Q: What chemical problem does this site pose for a binder?

A: The target is a flavodoxin-like domain-containing protein from Bacteroidota. Its site combines an isoleucine-rich helix, charged side chains and loops with exposed backbone, so a binder must cover greasy surface while accommodating polar groups. All structures and binding effects discussed here are computed, not measured.

Q: The target sequence is: MKTAIIYSSKHGCTEKCSQTLANELSTNTSVINLDITDSIQFENYDTIILGGSIHAGMLNRSMKKFISKNLKEISEKKVGLFLCCMEEGEKAQEQFNNAFPEEIRNMAKVKGLFGGEFNFDRMNFIEKAIIKKIANIENNLSKINYKNISQFANEINQ

The starting design, a three-helix minibinder, is: SIEKMLEGSKEPVILVLNIFPGYLSDDKEIVKESLERFKELLEEALEENSPNLSEEEREAFRKMVEYWKKVADEEYEERLKFIEEKRQ

Co-folded model of the target and the binder:
Amino acid sequence: MKTAIIYSSKHGCTEKCSQTLANELSTNTSVINLDITDSIQFENYDTIILGGSIHAGMLNRSMKKFISKNLKEISEKKVGLFLCCMEEGEKAQEQFNNAFPEEIRNMAKVKGLFGGEFNFDRMNFIEKAIIKKIANIENNLSKINYKNISQFANEINQ
Amino acid sequence: SIEKMLEGSKEPVILVLNIFPGYLSDDKEIVKESLERFKELLEEALEENSPNLSEEEREAFRKMVEYWKKVADEEYEERLKFIEEKRQ
Repeated sequence: MKTAIIYSSKHGCTEKCSQTLANELSTNTSVINLDITDSIQFENYDTIILGGSIHAGMLNRSMKKFISKNLKEISEKKVGLFLCCMEEGEKAQEQFNNAFPEEIRNMAKVKGLFGGEFNFDRMNFIEKAIIKKIANIENNLSKINYKNISQFANEINQ
Repeated sequence: SIEKMLEGSKEPVILVLNIFPGYLSDDKEIVKESLERFKELLEEALEENSPNLSEEEREAFRKMVEYWKKVADEEYEERLKFIEEKRQ
């Protein structure tokens, strides 16, 4: 059994969550960034996990496009969906429902809300100054829900 | 370098916008006002930091503010478009 975790973003929360999830899966797992390659050999995988983030209240464009283009191939697999967002509770669930099309949400076997983070480690001094002014944030803030990642992994592993 | 600082910098803008007041509102006028306020704060950040910067650093800051404005224009346009599609 082989698993693919597919996400879009580099050095962001979705990437961190994808790697954390992969480390907890019991099967041979590939972690694939759509920003590097969108050529997926679906015949290699029994399980497909799609990880998204929110842009303008929608799923990030690369992941939205990937799902639209490959819905048939994805629908033939065991499907997991996760979303990274800073919202919590009912608002996070609303963002999940708005982000992933109903078709893929209904067929997905496992769904998760992994939280989000602000990480300044890769930001330059100008970006930090702007964020401090606009959002009054000076320190890294992580709301990653590792319990939810582990629960998601346990459900995939069963 | 300044060019390298601008590469891949769209993600910080998106992260801030996702928590910025009014950006995710379903009311188009609130969203438009939110964009205006976001741009005002960008200019304030430039003005407030400029006295402590060399001329070269100030120019880099200005270019970054213009880049953030450009990204914000794109993201707010996507937000307004989403609101119209949702009403249909």

What are V16W and F82W together likely to do to binding?

A: Likely diminish it, so the start remains the incumbent, the best design so far. In helix 1, V16 touches target F118, I131 and I134; tryptophan trades I134 for F120, A135 and I137. In helix 3, W82 keeps target M58 and adds N98. Binder R79 loses its hydrogen bond to the target A56 backbone. The bulkier rings may disturb the fit.

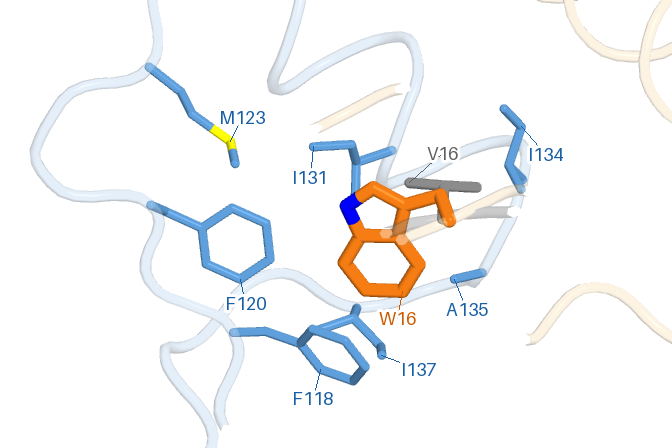
V16W near target F118, I131 and I134, with the old side chain gray, the new one orange and target residues blue. In every panel, a dashed line is a polar contact in that particular model; the discussion ignores those that don't recur across predictions.

Q: Does the F61D, F82H variant represent an improvement?

A: No; predicted binding is neither better nor worse, and the incumbent stays. In helix 3, F61 covers target I126, A129 and I130, whereas aspartate reaches only I126. H82 still meets target M58. New hydrogen bonds from binder N18 and W68 may offset the lost packing.

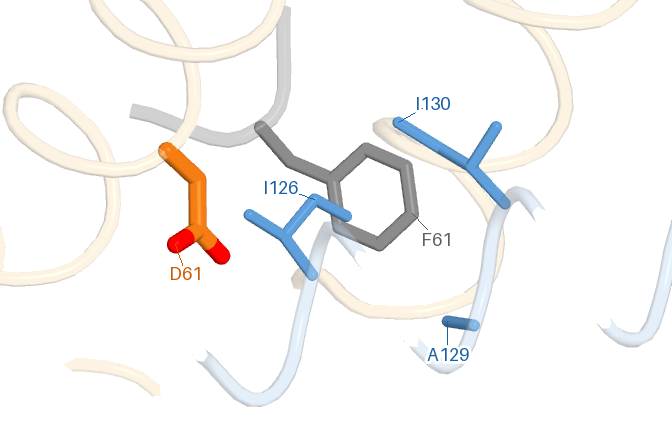
F61D beside target I126, A129 and I130.

Q: I only have budget for variants that improve binding. Does F20Y with F82L qualify?

A: It doesn't; predicted binding is flat, so neither is kept. Loop residue 20 still rests on target I134, and residue 82 on target M58, which apparently needs no aromatic partner.

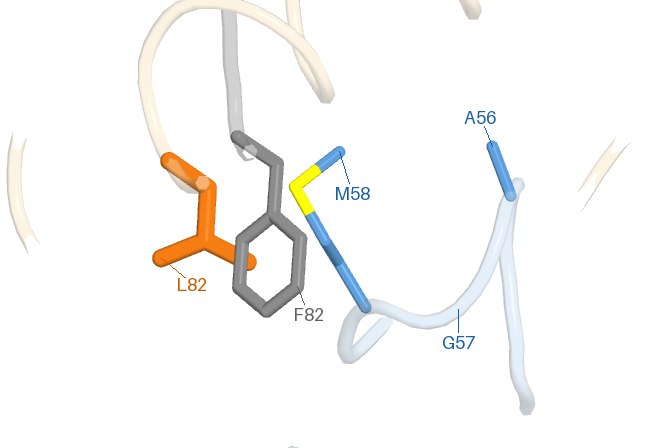
F82L beside target A56, G57 and M58.

Q: What are M5Y, E11S and V16W likely to do?

A: Likely diminish binding sharply, and all three helix 1 substitutions are dropped. Y5 keeps target N124 but loses F125, and S11 gives up the glutamate's faint contacts. The binder shifts, leaving W16 without a steady partner where valine had a hydrophobic patch. Tryptophan may fit poorly here, though neither variant isolates it.

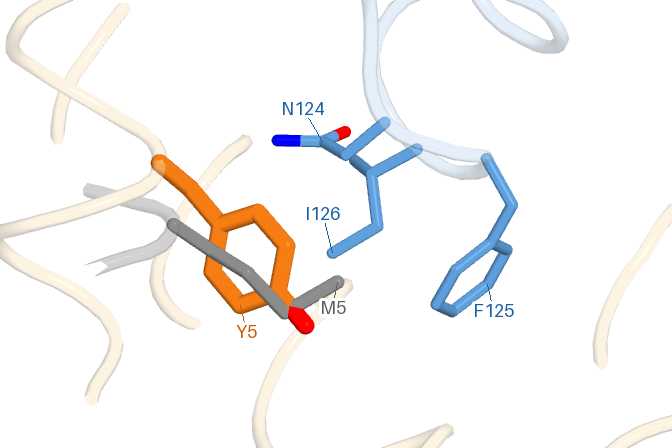
M5Y near target N124, F125 and I126.

Q: Is Y23S with E75I and R79A an improvement?

A: No; computed binding is about level, and the incumbent stands. Loop residue Y23 and helix 3's R79 both lose hydrogen bonds to the target A56 backbone, while I75 settles against A56, which glutamate only grazed. Those bonds seem dispensable, or the new packing compensates.

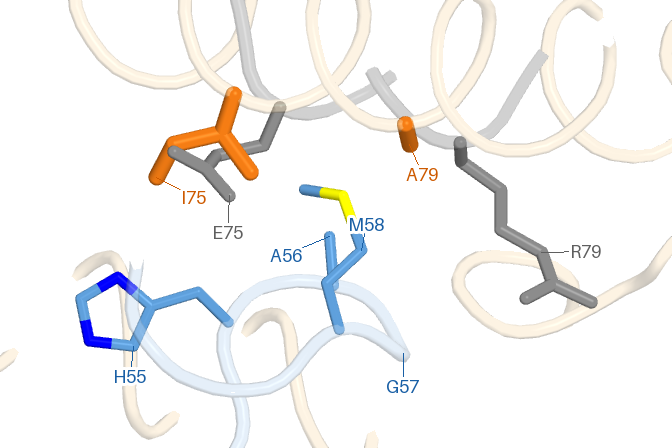
R79A and E75I near target H55, A56, G57 and M58.

Q: Would N18R, L41A and A60E together earn a place in my budget?

A: They wouldn't; predicted binding goes down. In helix 1, R18 keeps the asparagine's hydrogen bond to the target I54 backbone and adds packing. In helix 2, A41 still touches target I134, but offers less hydrophobic surface than leucine, a possible cost. Residue 60 in helix 3 hardly reaches target I126 either way.

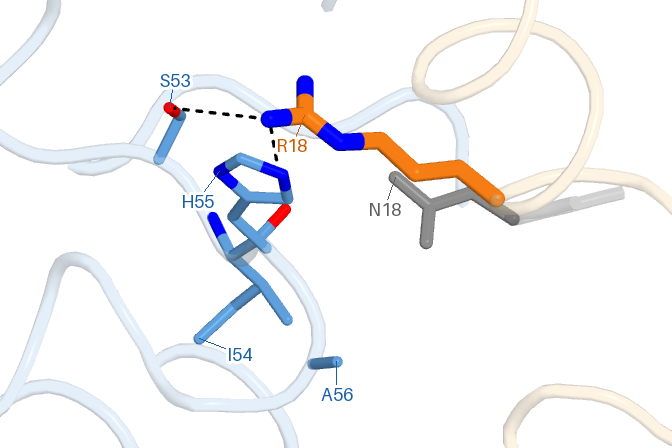
N18R beside target S53, I54, H55 and A56.

Q: What should I expect from P12V with E78M?

A: Likely enhanced binding, making this the new incumbent. In helix 1, V12 keeps proline's contact with target M123 and adds E127; it also restores a backbone NH, which may steady the helix. In helix 3, M78 exchanges a salt bridge with target R61 for packing on H55 and M58. Either could be responsible.

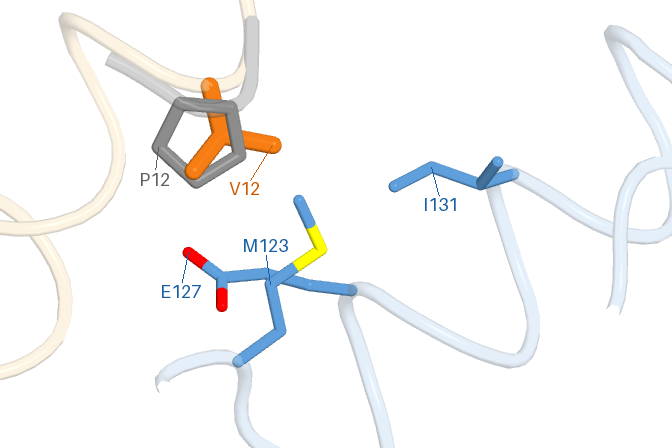
P12V near target M123, E127 and I131.

Q: Does L24I with E44D improve on that?

A: No, it is a predicted regression and is discarded. Loop residue 24 still touches target A56. In helix 2, D44 remains against target K133 but loses the salt bridge, plausibly because aspartate is one carbon shorter than glutamate.

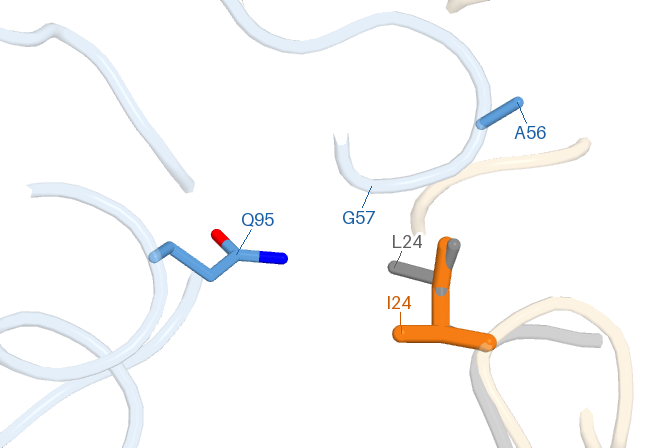
L24I near target A56, G57 and Q95.

Q: Are L41A, L42M and F82H worth paying for?

A: They aren't; modelled binding goes down. A41 again offers target I134 only a methyl group, and its neighbor M42 keeps target I130 but loses I134. H82 holds target M58 but loses N98. Thinner coverage of I134 is a reasonable suspect.

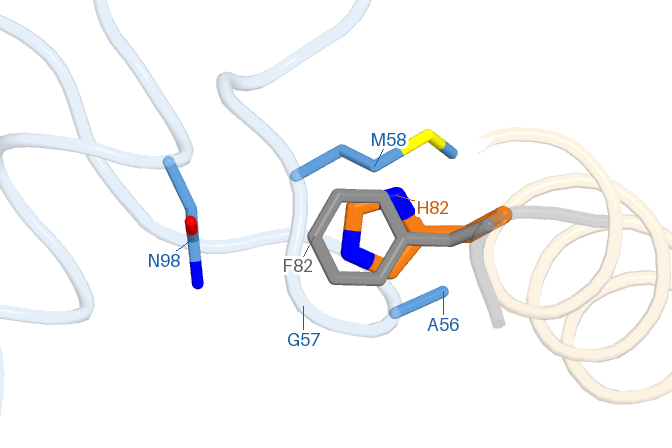
F82H near target A56, G57, M58 and N98.

Q: How is binding likely to respond to L15F and A60S?

A: It likely falls steeply, so the incumbent stays. In helix 1, F15 adds target M86 to the leucine's F118 contact, but binder V16 loses F118. Residue 60 remains peripheral. The ring may crowd its neighbor, although the contacts hardly explain so large a drop.

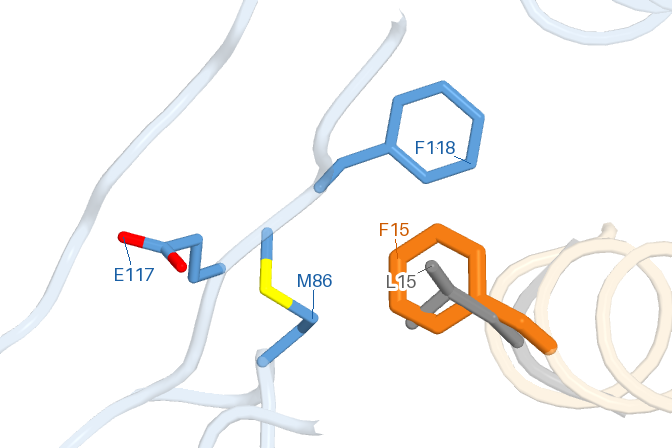
L15F beside target M86, E117 and F118.

Q: Does the I14Q, L24S, L41M variant represent an improvement?

A: Yes, a predicted improvement, and it becomes the incumbent. In helix 1, I14 simply leans on target H55; Q14 also hydrogen-bonds to it, touches A56 and forms a backbone-to-backbone hydrogen bond with A56. S24 loses its hold on that same alanine, while M41 spans target K133 as well as I134. The added contacts may outweigh the loss.

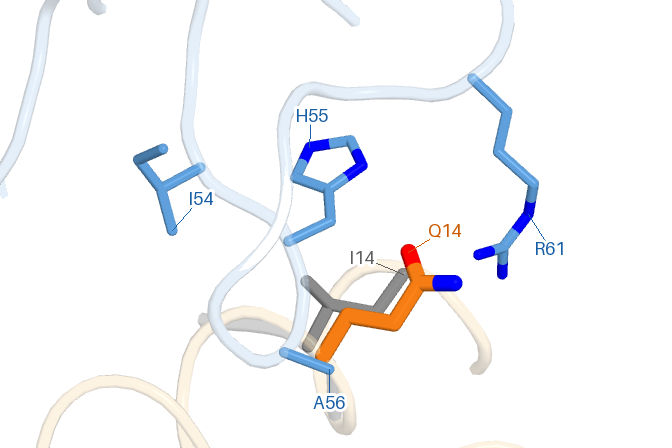
I14Q near target I54, H55, A56 and R61.

Q: Do M41L, E57L and M78E together make my budget?

A: They don't; predicted binding is flat, so none carries forward. L41 keeps target I134 but loses K133. In helix 3, L57 meets target F125 as glutamate did, and E78 keeps target M58 but loses R61. Undoing both methionines costs little here, unless L57 compensates.

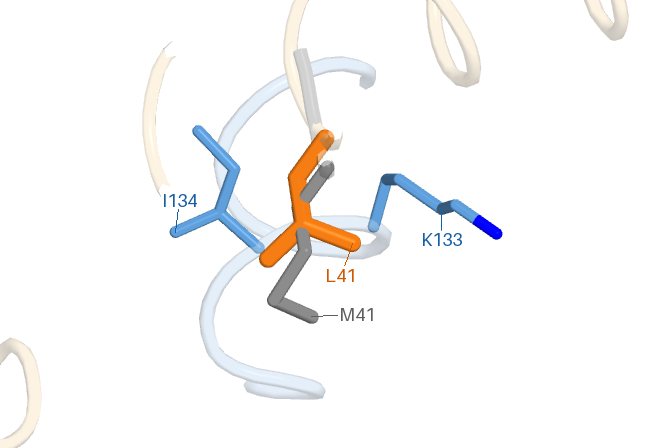
M41L beside target K133 and I134.

Q: What are V12K and Q14I likely to do?

A: Likely weaken binding greatly, and both are dropped. K12 gains a salt bridge with target E127 and a hydrogen bond to the R122 backbone, but loses H11. I14 still touches target H55, yet both hydrogen bonds and the A56 packing disappear. The lysine's new bonds may not repay those losses or the cost of shielding its charge from water.

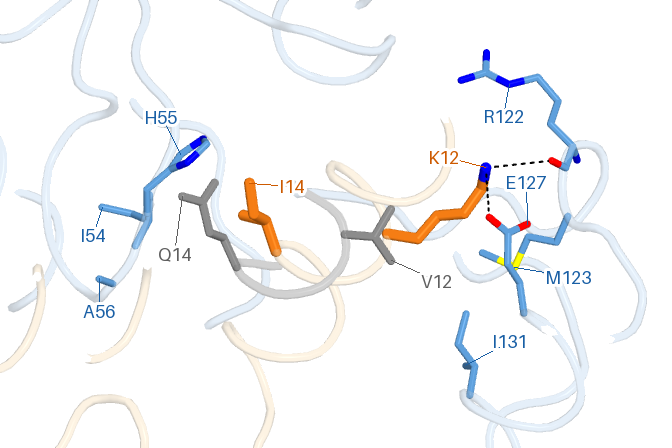
V12K and Q14I near target H55, A56, R122, M123 and E127.

Q: Is N49F with W68L an improvement?

A: No, a regression in the predictions, so the incumbent holds. In helix 2, F49 reaches target A129, which asparagine only brushed. In helix 3, W68 lies against target E127 and I130, whereas leucine scarcely reaches I130. Losing that broad ring probably outweighs the gain.

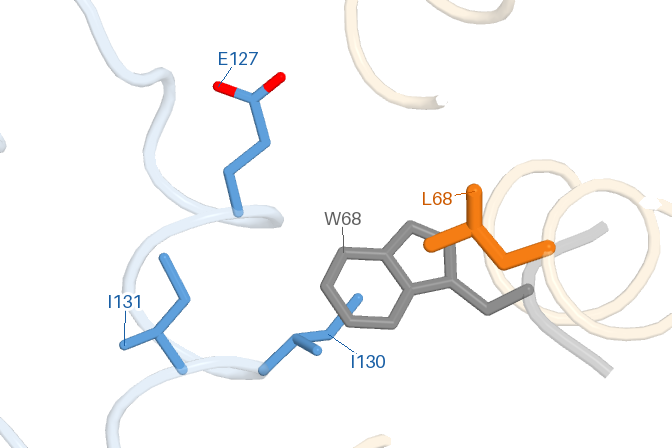
W68L near target E127, I130 and I131.

Q: Does F61L with E75S qualify for my budget?

A: It doesn't; expected binding is flat. L61 keeps target I130 but loses I126 and A129. S75 gives up contact with target A56 and a salt bridge to R61. Binder M64 and W68 pick up target I130 and I131, respectively, perhaps compensating.

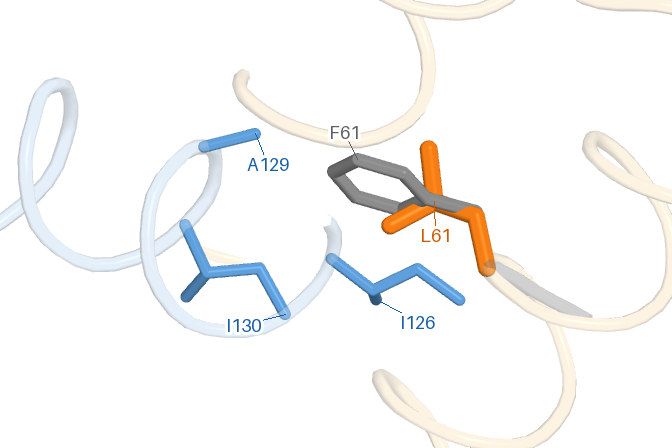
F61L beside target I126, A129 and I130.

Q: What is the likely effect of R79S with K86R?

A: Likely diminished binding, so neither helix 3 substitution stays. Residue 79 only skims the target loop around A56, before and after. R86 hydrogen-bonds to target N98, which lysine rested against, but forfeits the salt bridge with E94. Binder M78 and F82 also lose target M58 and N98, respectively, suggesting this end of the helix loosens.

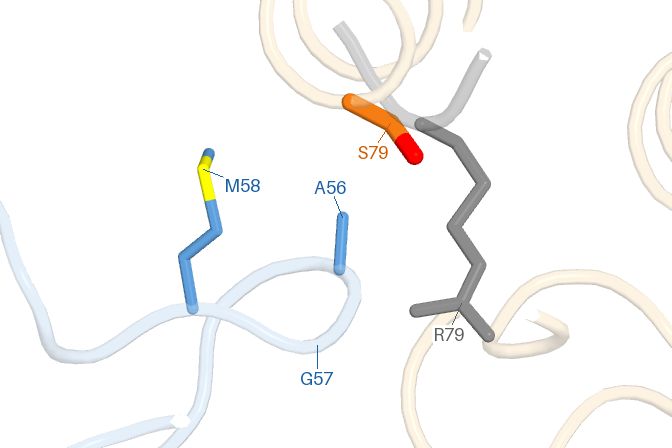
R79S near target A56, G57 and M58.

Q: Does Q14L with S24L represent an improvement?

A: Yes, a predicted improvement, and both are kept. L14 loses the hydrogen bond to target H55 and the packing on A56, but still lies against H55 and retains the backbone bond with A56. L24 reaches target G57, where serine had no steady partner. Leucine and glutamine lack isoleucine's branch next to the backbone, which may help position 14 make that bond.

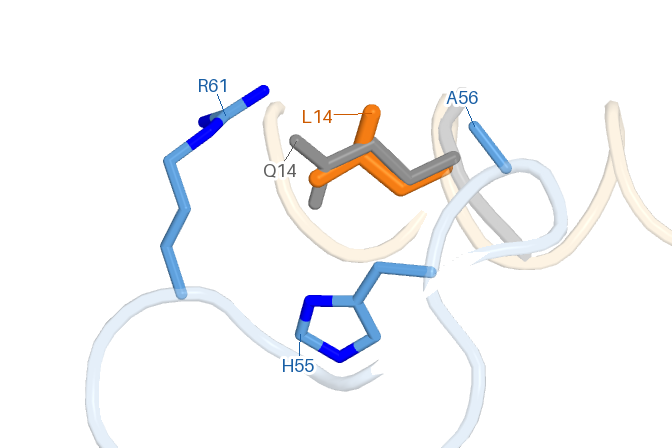
Q14L near target H55, A56 and R61.

Q: Which design is best overall?

A: This latest incumbent, with a confidently modelled interface and predicted binding far better than the start's. Its net substitutions are P12V, I14L, L41M and E78M.

Its sequence is: SIEKMLEGSKEVVLLVLNIFPGYLSDDKEIVKESLERFKEMLEEALEENSPNLSEEEREAFRKMVEYWKKVADEEYEMRLKFIEEKRQ

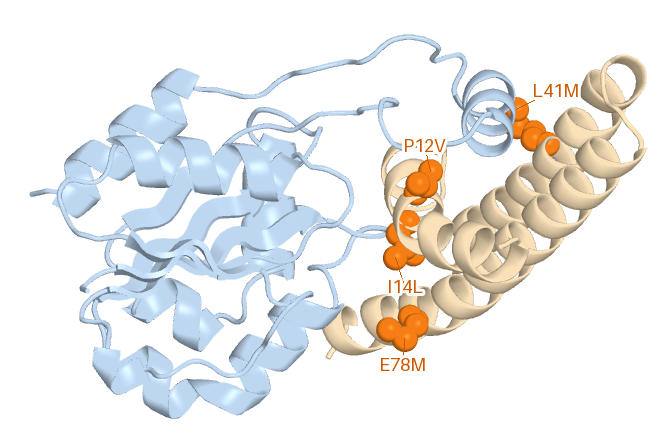
The final complex, with the target pale blue, the binder pale orange and side chains that differ from the start as orange spheres.

Q: What does this target want from a binder?

A: Substitutions come in groups, so individual preferences are inferences. The predictions favor modest aliphatic side chains at binder 12, 15, 16 and 19, around target M123, F118 and I131. On the target's isoleucine-rich helix, they favor substantial hydrophobic residues at binder 41 and 42, tryptophan at 68, and a glutamate at 44 long enough to pair with target K133.

Along the target loop from I54 to G57, they favor backbone hydrogen bonds, made by binder N18 and by leucine or glutamine at 14. Lysine at binder 86 may also help, while 61, 75 and 82 look more tolerant.

They disfavor variants with large rings at binder 15 or 16, alanine at 41, aspartate at 44, leucine at 68, or lysine at 12 paired with isoleucine at 14.